The target is a bacterial nucleotidyltransferase domain-containing protein.

Target sequence: MRNAQENLAAEQQRLLKEVRQALLAMGAQLEDAEAVGLCGSLVRPGAWKAHSDVDVFVVVERLGPGGETERLWWNRVREALHAFNRNVTVLVYSRRALEAVSNWYVLRLASEGVLVYDRGGIAQLFGEIRAAAVRAGLVEDEIEGCRFWRRKDLRLGEVFEVKVR

Starting minibinder sequence: NNVDDNISIEEAKELIDAAAAEPDLEKAEELLEQIMRVLARMKRRDRRNKFRIQNAFDRAVFVLLDVEREIAEQQ

Computed backbone of the complex, before any changes:
């Protein structure tokens, strides 16, 4: 029989496929979003563990007041994925927050995110974000399996701020 | 200074702030990398708080970029 590492990798691939299908089965609920995708250990080769959470991100055109949009999508995604018996984490971003690269997790999404549903051109936006990071002199690095962007070359005069537009 | 693997999220934030104030920029860079390793390991073992832990990690990355920019400016 396969060893424990091979079993986890096979489970990762099977689960990724099944989670993708479950998110797509949300149907008309997806139309409220620019994009829905996966991130975290489920999409990172070799990072899946038996107790790993399923991490979902959602891009919307606009965030509503008081956390309403975040709560709506947490509820929708958790219901869609309830049969997997795993903790589900949902990150909700507005399109503008991605365009402004509003926090450093946006760079992680652009480098590692796997889009399941994309009607807003978010795949192209992620490519533009990665290109902007390279123009700013950032390189990808990794600590304990967590990827991030940093300045390894220490070049003078490079713009620190990452902007798409 | 080695960062204890058993610190809380709040202790990690305090250490990030201390690294941001550290005048020895290379020492600050090393401290931030140690803090980031501890936070990455913490995230794997504390799933209930993984967003708070990820936010702290990303704060450390933000400070690290600032420190690295300053190192580059000294050249």
């Amino acid at each position: 029989m396969r060893n424990a590492q091979e079993n986890l990798a096979a489970e990762q691939q099977r689960l990724l496929k099944e989670v993708r299908q479950a998110l797509l089965a949300m149907g008309a609920q997806l139309e409220d979003a620019e994009a829905v995708g996966l991130c975290g250990s489920l999409v990172r080769p070799g990072a899946w563990k038996a107790h790993s959470d399923v991490d979902v991100f959602v891009v919307v055109e606009r965030l509503g007041p008081g956390g309403e949009t975040e709560r709506l999508w947490w509820n929708r995604v958790r219901e869609a994925l309830h049969a997997f018996n795993r903790n589900v984490t949902v990150l909700v971003y507005s399109r503008r927050a991605l365009e402004a690269v509003s926090n450093w997790y946006v760079l992680r999404l652009a480098s590692e995110g796997v889009l399941v549903y994309d009607r807003g051109g978010i795949a192209q936006l992620f490519g533009e974000i990665r290109a902007a990071a390279v123009r700013a002199g950032l390189v990808e690095d990794e600590i304990e399996g967590c990827r991030f962007w940093r300045r390894k070359d220490l070049r003078l005069g490079e713009v620190f701020e990452v902007k798409v537009r | 200074n080695n960062v204890d693997d058993n610190i809380s999220i709040e202790e990690a934030k305090e250490l990030i702030d201390a690294a941001a104030a550290e005048p020895d920029l290379e020492k600050a860079e090393e401290l931030l990398e140690q803090i980031m390793r501890v936070l990455a390991r913490m995230k794997r073992r504390d799933r209930r708080n993984k967003f708070r832990i990820q936010n702290a990690f990303d704060r450390a990355v933000f400070v690290l970029l600032d420190v690295e920019r300053e190192i580059a400016e000294q050249q």

All structures and binding changes described here are computed, not measured.

## Round 1: R69I

Between the starting design and its R69I variant, neither is predicted to be the better binder. The binder's Arg69, on helix 3, only grazes target Arg151, and isoleucine finds no lasting partner. In this pose there seems to be little to lose by removing the charge. The starting design remains the parent.

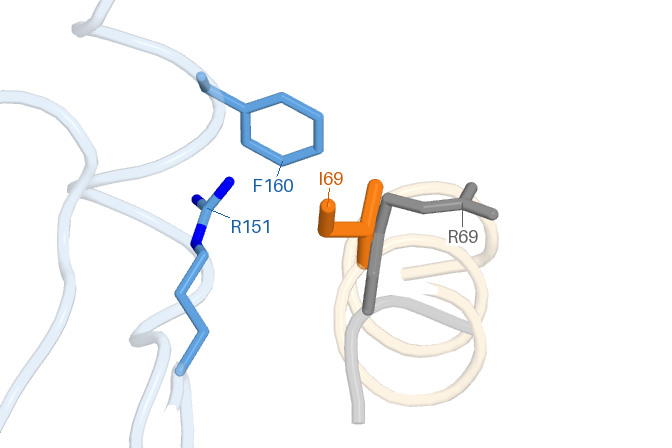
R69I, with the old side chain in gray, the new one in orange, and target Arg151 and Phe160 in blue. These views use one predicted model apiece and draw its polar contacts as dashes; the text counts only contacts that most of the models share.

## Round 2: A40Y+F51N

By the model's reckoning, A40Y+F51N binds more weakly than the parent. The binder's Ala40, on helix 2, sits against target Glu144 and Cys146, while its Phe51, on helix 3, rests on target Thr89 and Leu91. The variant cannot be placed reliably. Tyrosine may crowd a tight spot, or asparagine may give up useful packing, but the two effects cannot be separated.

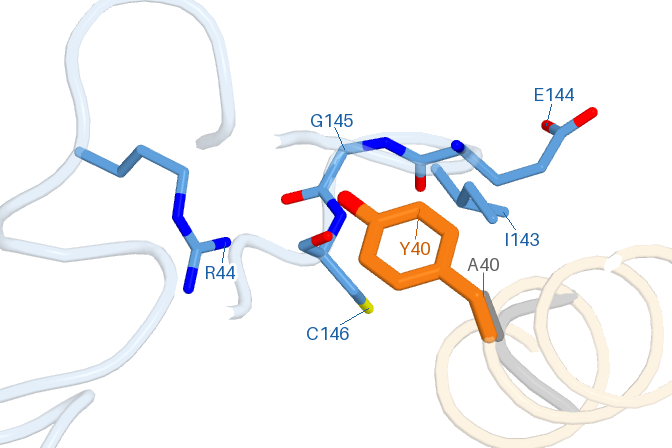
A40Y overlaid on the parent's pose, near target Arg44 and Ile143 through Cys146.

## Round 3: F62E

For F62E, the computed consequence is a gain in complex formation. Both the old and new side chains at this helix 3 position lie against target Trp104, so the contacts do not readily explain it. Glutamate may keep some packing through its methylenes while suiting an arginine-rich target surface better. The gain comes despite binder Arg69 now approaching the like charge of target Arg151. F62E is carried forward.

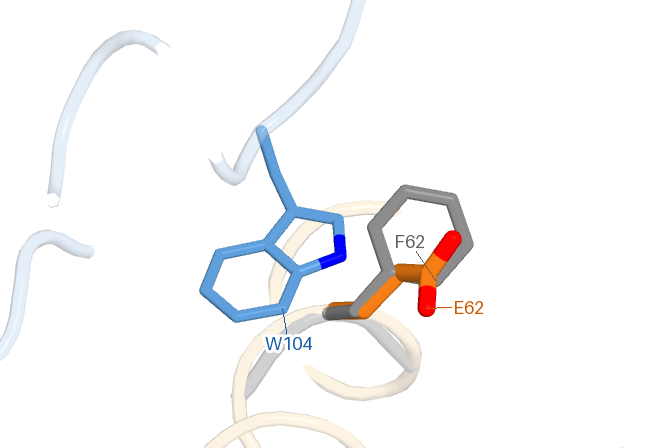
F62E beside target Trp104, with the earlier binder superposed on the variant's pose.

## Round 4: E33A+R44H

The calculations indicate that E33A+R44H strongly disfavors complex formation. In the parent, Glu33 forms a salt bridge with target Arg150, and binder Arg44 holds target Glu144 through both a salt bridge and a backbone hydrogen bond. No trustworthy pose emerges for the variant. Removing both charges probably unmoors helix 2, though neither substitution can be blamed individually. The parent stays.

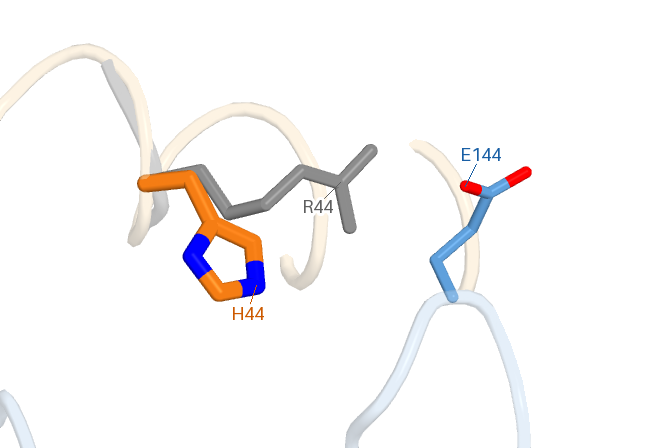
The binder's R44H overlaid on the parent's pose, beside target Glu144.

## Round 5: F51H+Q54L

With F51H+Q54L, the binder's predicted hold on the target is stronger. Both helix 3 positions make only glancing contacts in these poses: position 51 moves from target Asp55 to Ser41, and position 54 from target Arg108 to Arg44, Ala47 and Cys146.

The firmer changes lie elsewhere. Binder Lys43 now packs against target Cys146, binder Asp58 against target Arg108, and binder Asp66 hydrogen-bonds to target Trp104. Meanwhile binder Leu65 lets go of target Arg151, and binder Glu68 loses its packing on target Arg150. The benefit may come from this redistribution, and belongs to the pair. Both substitutions are kept.

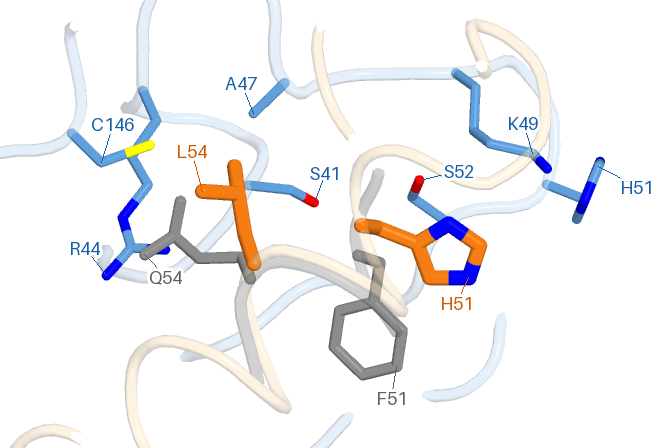
F51H+Q54L among target Ser41, Arg44, Ala47, Lys49, His51, Ser52 and Cys146.

## Round 6: A40N

A40N is predicted to be a severe setback. The binder's Ala40 nestles against target Ile143, Glu144 and Cys146, and with asparagine there the model finds no convincing arrangement. I infer that helix 2 comes too close here to accommodate a larger, polar group, which would also fit the tyrosine variant of round 2. Alanine stays.

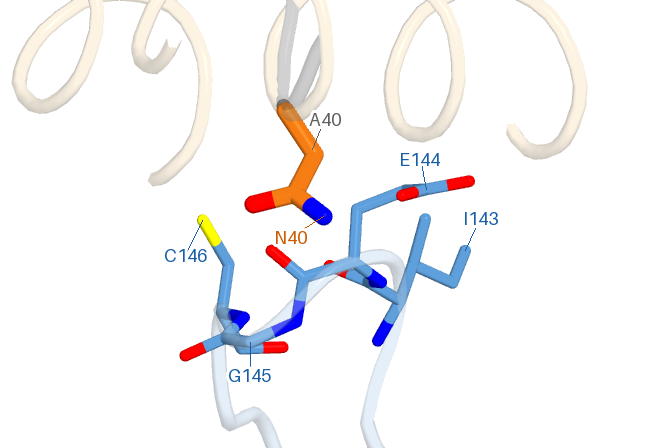
A40N overlaid on the parent's pose, with target Ile143, Glu144, Gly145 and Cys146.

## Round 7: E29W+E68Q

Of the parent and the E29W+E68Q variant, the parent is by far the better predicted binder. Its Glu29, on helix 2, and Glu68, on helix 3, both pair with target Arg150, and Glu68 also hydrogen-bonds to the backbone of target Arg151. The new tryptophan lies along target Leu154, Arg155 and Leu156, and the glutamine against target Arg151 and Leu154. Binder Glu33 loses its bridge to target Arg150 too. Added packing apparently cannot replace this acidic cluster.

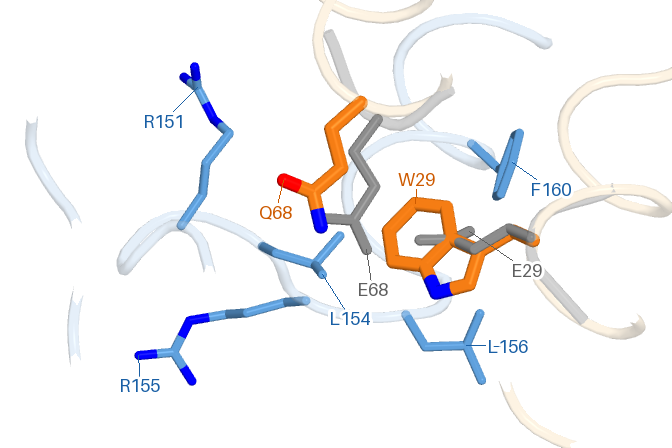
E29W+E68Q near target Arg151, Leu154, Arg155, Leu156 and Phe160, with the earlier binder superposed on the variant's pose.

## Round 8: V61A

The model rates V61A a stronger binder than the parent. On helix 3, alanine keeps valine's contact with target Phe148. Binder Leu65 gains packing on target Trp149, while binder Arg41 loses its salt bridge to target Glu144. The smaller side chain may let the helix settle more comfortably against the ring, and alanine also favors a helix more than β-branched valine does. This variant becomes the parent.

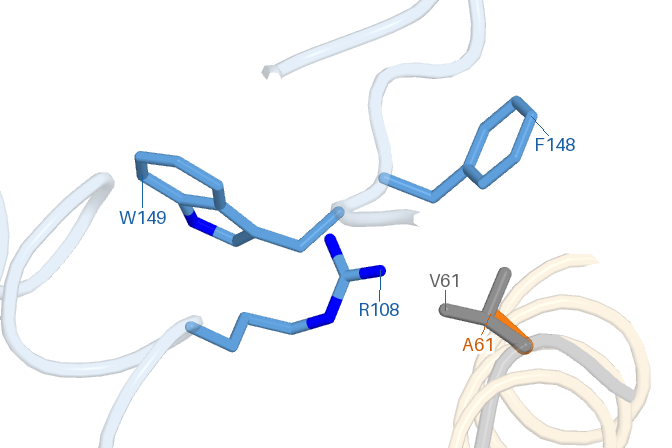
V61A with target Arg108, Phe148 and Trp149.

## Round 9: A72L

A72L brings a large computed loss in complex formation. Near the end of helix 3, the binder's Ala72 touches target Phe160; leucine meets target Leu154 instead, and the pose shifts. The binder's helix 2 arginines gain contacts with target Glu144, but its Glu29 loses target Arg150, and its Ala40 leaves target Ile143 and Cys146. The extra bulk may lever the binder into a poorer position. A72L is dropped.

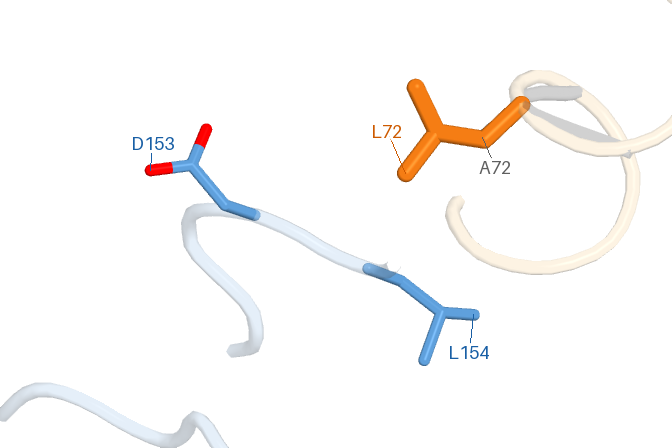
A72L near target Asp153 and Leu154, with the earlier binder superposed on the variant's pose.

## Round 10: R69K

According to the calculations, R69K heavily disfavors the complex. In the current parent, Arg69 lies against target Trp104 and Phe160, whereas lysine holds no stable contact. Binder Lys50 also loses its hydrogen bond to the backbone of target Gly46. A flat guanidinium plausibly suits those aromatic rings better than an amine. Arginine lacked these contacts in round 1, which may be why it was dispensable then. It is retained.

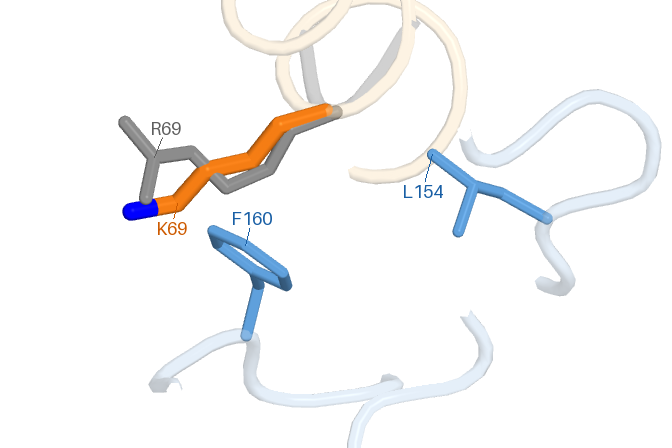
R69K near target Leu154 and Phe160, with the earlier binder superposed on the variant's pose.

## Round 11: R47N

In the R47N variant, the modelled hold on the target is essentially unchanged. Binder Arg47, in the loop between helices 2 and 3, merely brushes target Ala4 and Lys49, and asparagine still skims the lysine. The bridge from binder Arg41 to target Glu144 returns without evident benefit. This loop position looks peripheral here, and the parent stands.

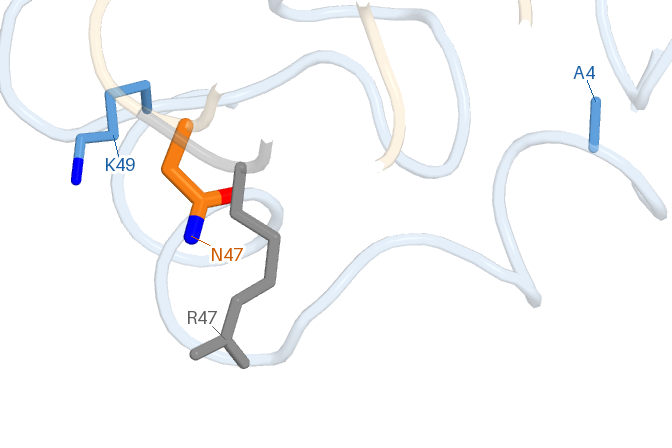
R47N with target Ala4 and Lys49.

## Round 12: E62D

E62D is likely a setback, going by the prediction. Like the binder's Glu62, aspartate rests on target Trp104, and it even adds a salt bridge to target Arg108, so the contacts do not account for the loss. Perhaps the shorter side chain offers the indole less aliphatic surface and draws charge too close to it. Glutamate is kept.

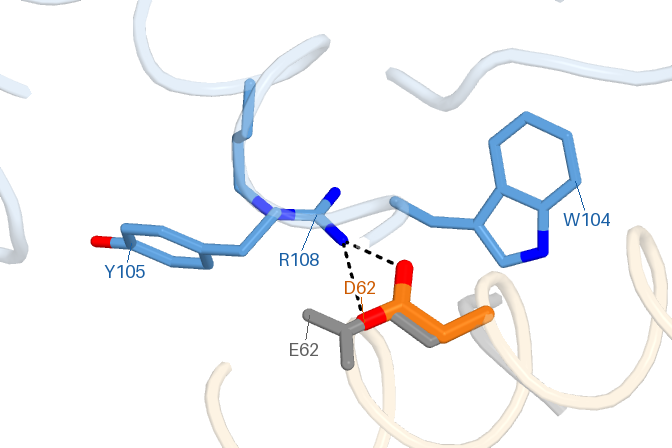
E62D with target Trp104, Tyr105 and Arg108.

## Round 13: L65A

Between the parent and L65A, the better predicted binder is the variant. The binder's Leu65, on helix 3, contacts target Trp104, Leu138, Trp149 and Arg150; alanine keeps only Trp104, and the pose shifts. Binder Arg37 and Arg41 engage target Glu144, while binder Ala40 leaves target Ile143 and Cys146, and binder Lys43 moves from that cysteine toward the like charge of target Arg44.

Trimming the leucine may let helix 3 seat better. The helix 2 changes resemble those in round 9, where the outcome was opposite, so they are not a sufficient explanation. L65A joins the parent.

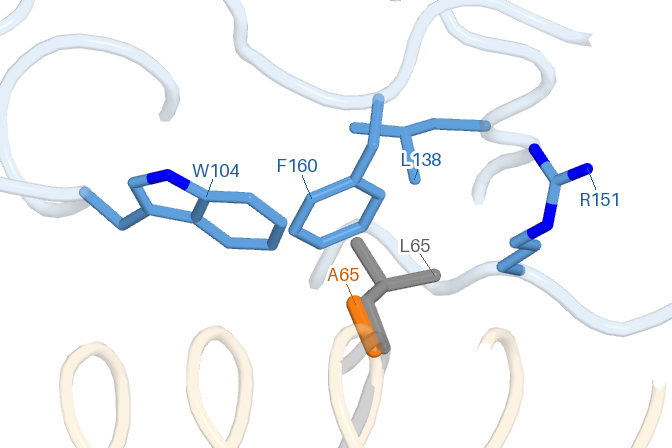
L65A near target Trp104, Leu138, Arg151 and Phe160, with the earlier binder superposed on the variant's pose.

## Round 14: A61N+L64G

As modelled, A61N+L64G is a much weaker binder than the parent. Binder Ala61 sits on target Phe148, while binder Leu64 makes only light contact with target Phe148 and Arg150. The variant has no dependable placement. Asparagine may be too large and polar for the ring, and glycine may destabilize helix 3; either or both could be responsible. Neither is kept.

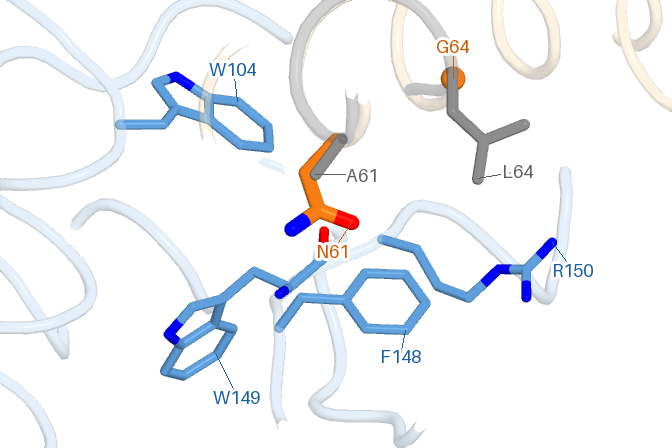
A61N+L64G overlaid on the parent's pose, with target Trp104, Phe148, Trp149 and Arg150.

## Round 15: D58G

The predicted effect of D58G on complex formation is a large loss. The binder's Asp58, in the middle of helix 3, packs against target Trp104 and Tyr105 and forms a salt bridge with target Arg108. Glycine scarcely reaches the tryptophan. Binder Leu54 also loses target Arg108, and binder Glu62 slips from target Trp104 to Asn103. Renewed helix 2 packing on target Cys146 does not appear to compensate for the missing side chain. The parent is unchanged.

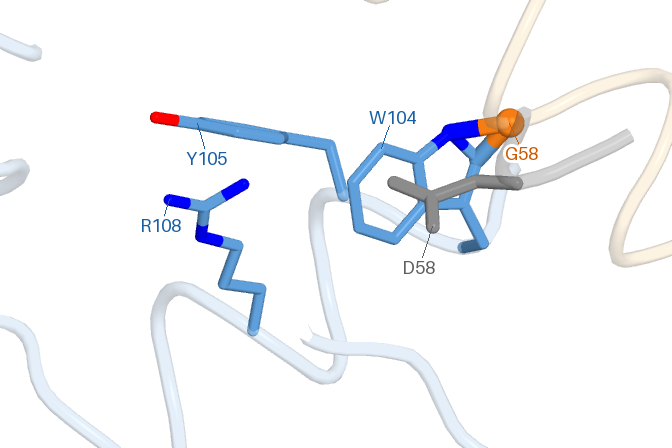
D58G with target Trp104, Tyr105 and Arg108.

## Round 16: D58N

The calculations show D58N strongly disfavoring complex formation. Asparagine stays against target Tyr105, but loses target Trp104 and makes a hydrogen bond to target Arg108 in place of the salt bridge. Binder Leu54 comes away from target Tyr105 and Arg108, while helix 2 again picks up target Cys146. Since asparagine is nearly the same shape as aspartate, the missing charge is the likely cause. Aspartate stays.

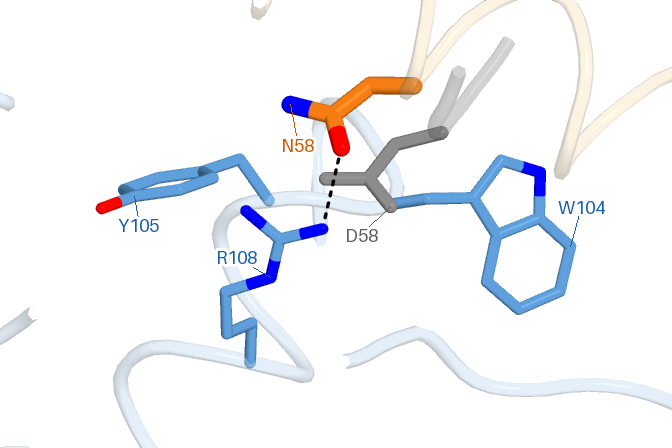
D58N with target Trp104, Tyr105 and Arg108.

## Round 17: D58T

With D58T, the binder's hold is expected to be far weaker than the parent's. Threonine preserves the packing on target Trp104 and Tyr105, but cannot form the salt bridge to target Arg108. That loss is shared by all three replacements of binder Asp58, which argues that the ion pair matters most. D58T is not kept.

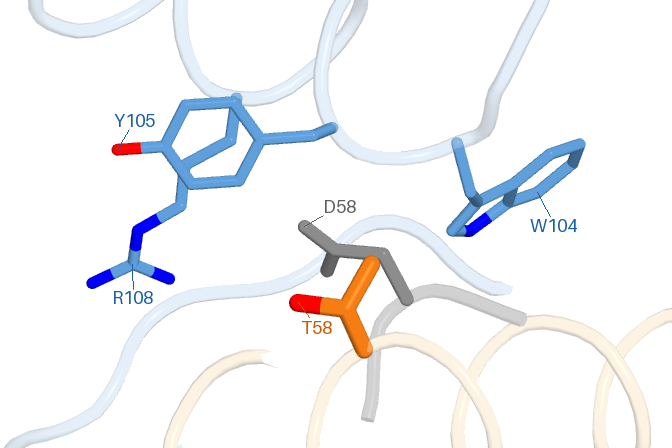
D58T with target Trp104, Tyr105 and Arg108.

## What the predictions favor

The best design is the round 13 variant, F51H+Q54L+V61A+F62E+L65A. It is predicted to bind far better than the starting design, with a confidently modelled interface.

Final sequence: NNVDDNISIEEAKELIDAAAAEPDLEKAEELLEQIMRVLARMKRRDRRNKHRILNAFDRAAEVLADVEREIAEQQ

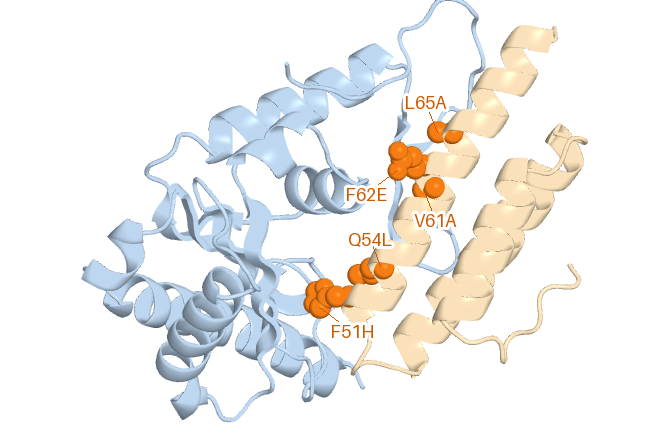
The final complex, with the target in pale blue, the binder in pale orange, and side chains that differ from the start as orange spheres.

The predictions favor a binder that matches the target's charges. On helix 3, that means Asp58 facing target Arg108, the clearest single requirement. Binder Glu29, Glu33 and Glu68 surround target Arg150, and binder Arg41 and Arg44 pair with target Glu144, although the evidence for these clusters comes from contacts and paired substitutions.

Where the helices approach the target closely, small side chains are preferred: alanine at binder positions 40, 61, 65 and 72, facing target Glu144, Phe148, Trp104 and Leu154 respectively. Beside target Trp104, binder position 62 does better with glutamate than with phenylalanine or aspartate, and position 69 favors arginine once it reaches target Phe160. Binder His51 and Leu54, favored as a pair, end up against target Tyr105.

The changes to avoid, by these predictions, are neutralizing the paired charges and enlarging the close-set alanines. Even conservative exchanges such as R69K, E62D and D58N can be costly, and an added contact is no guarantee of a better design.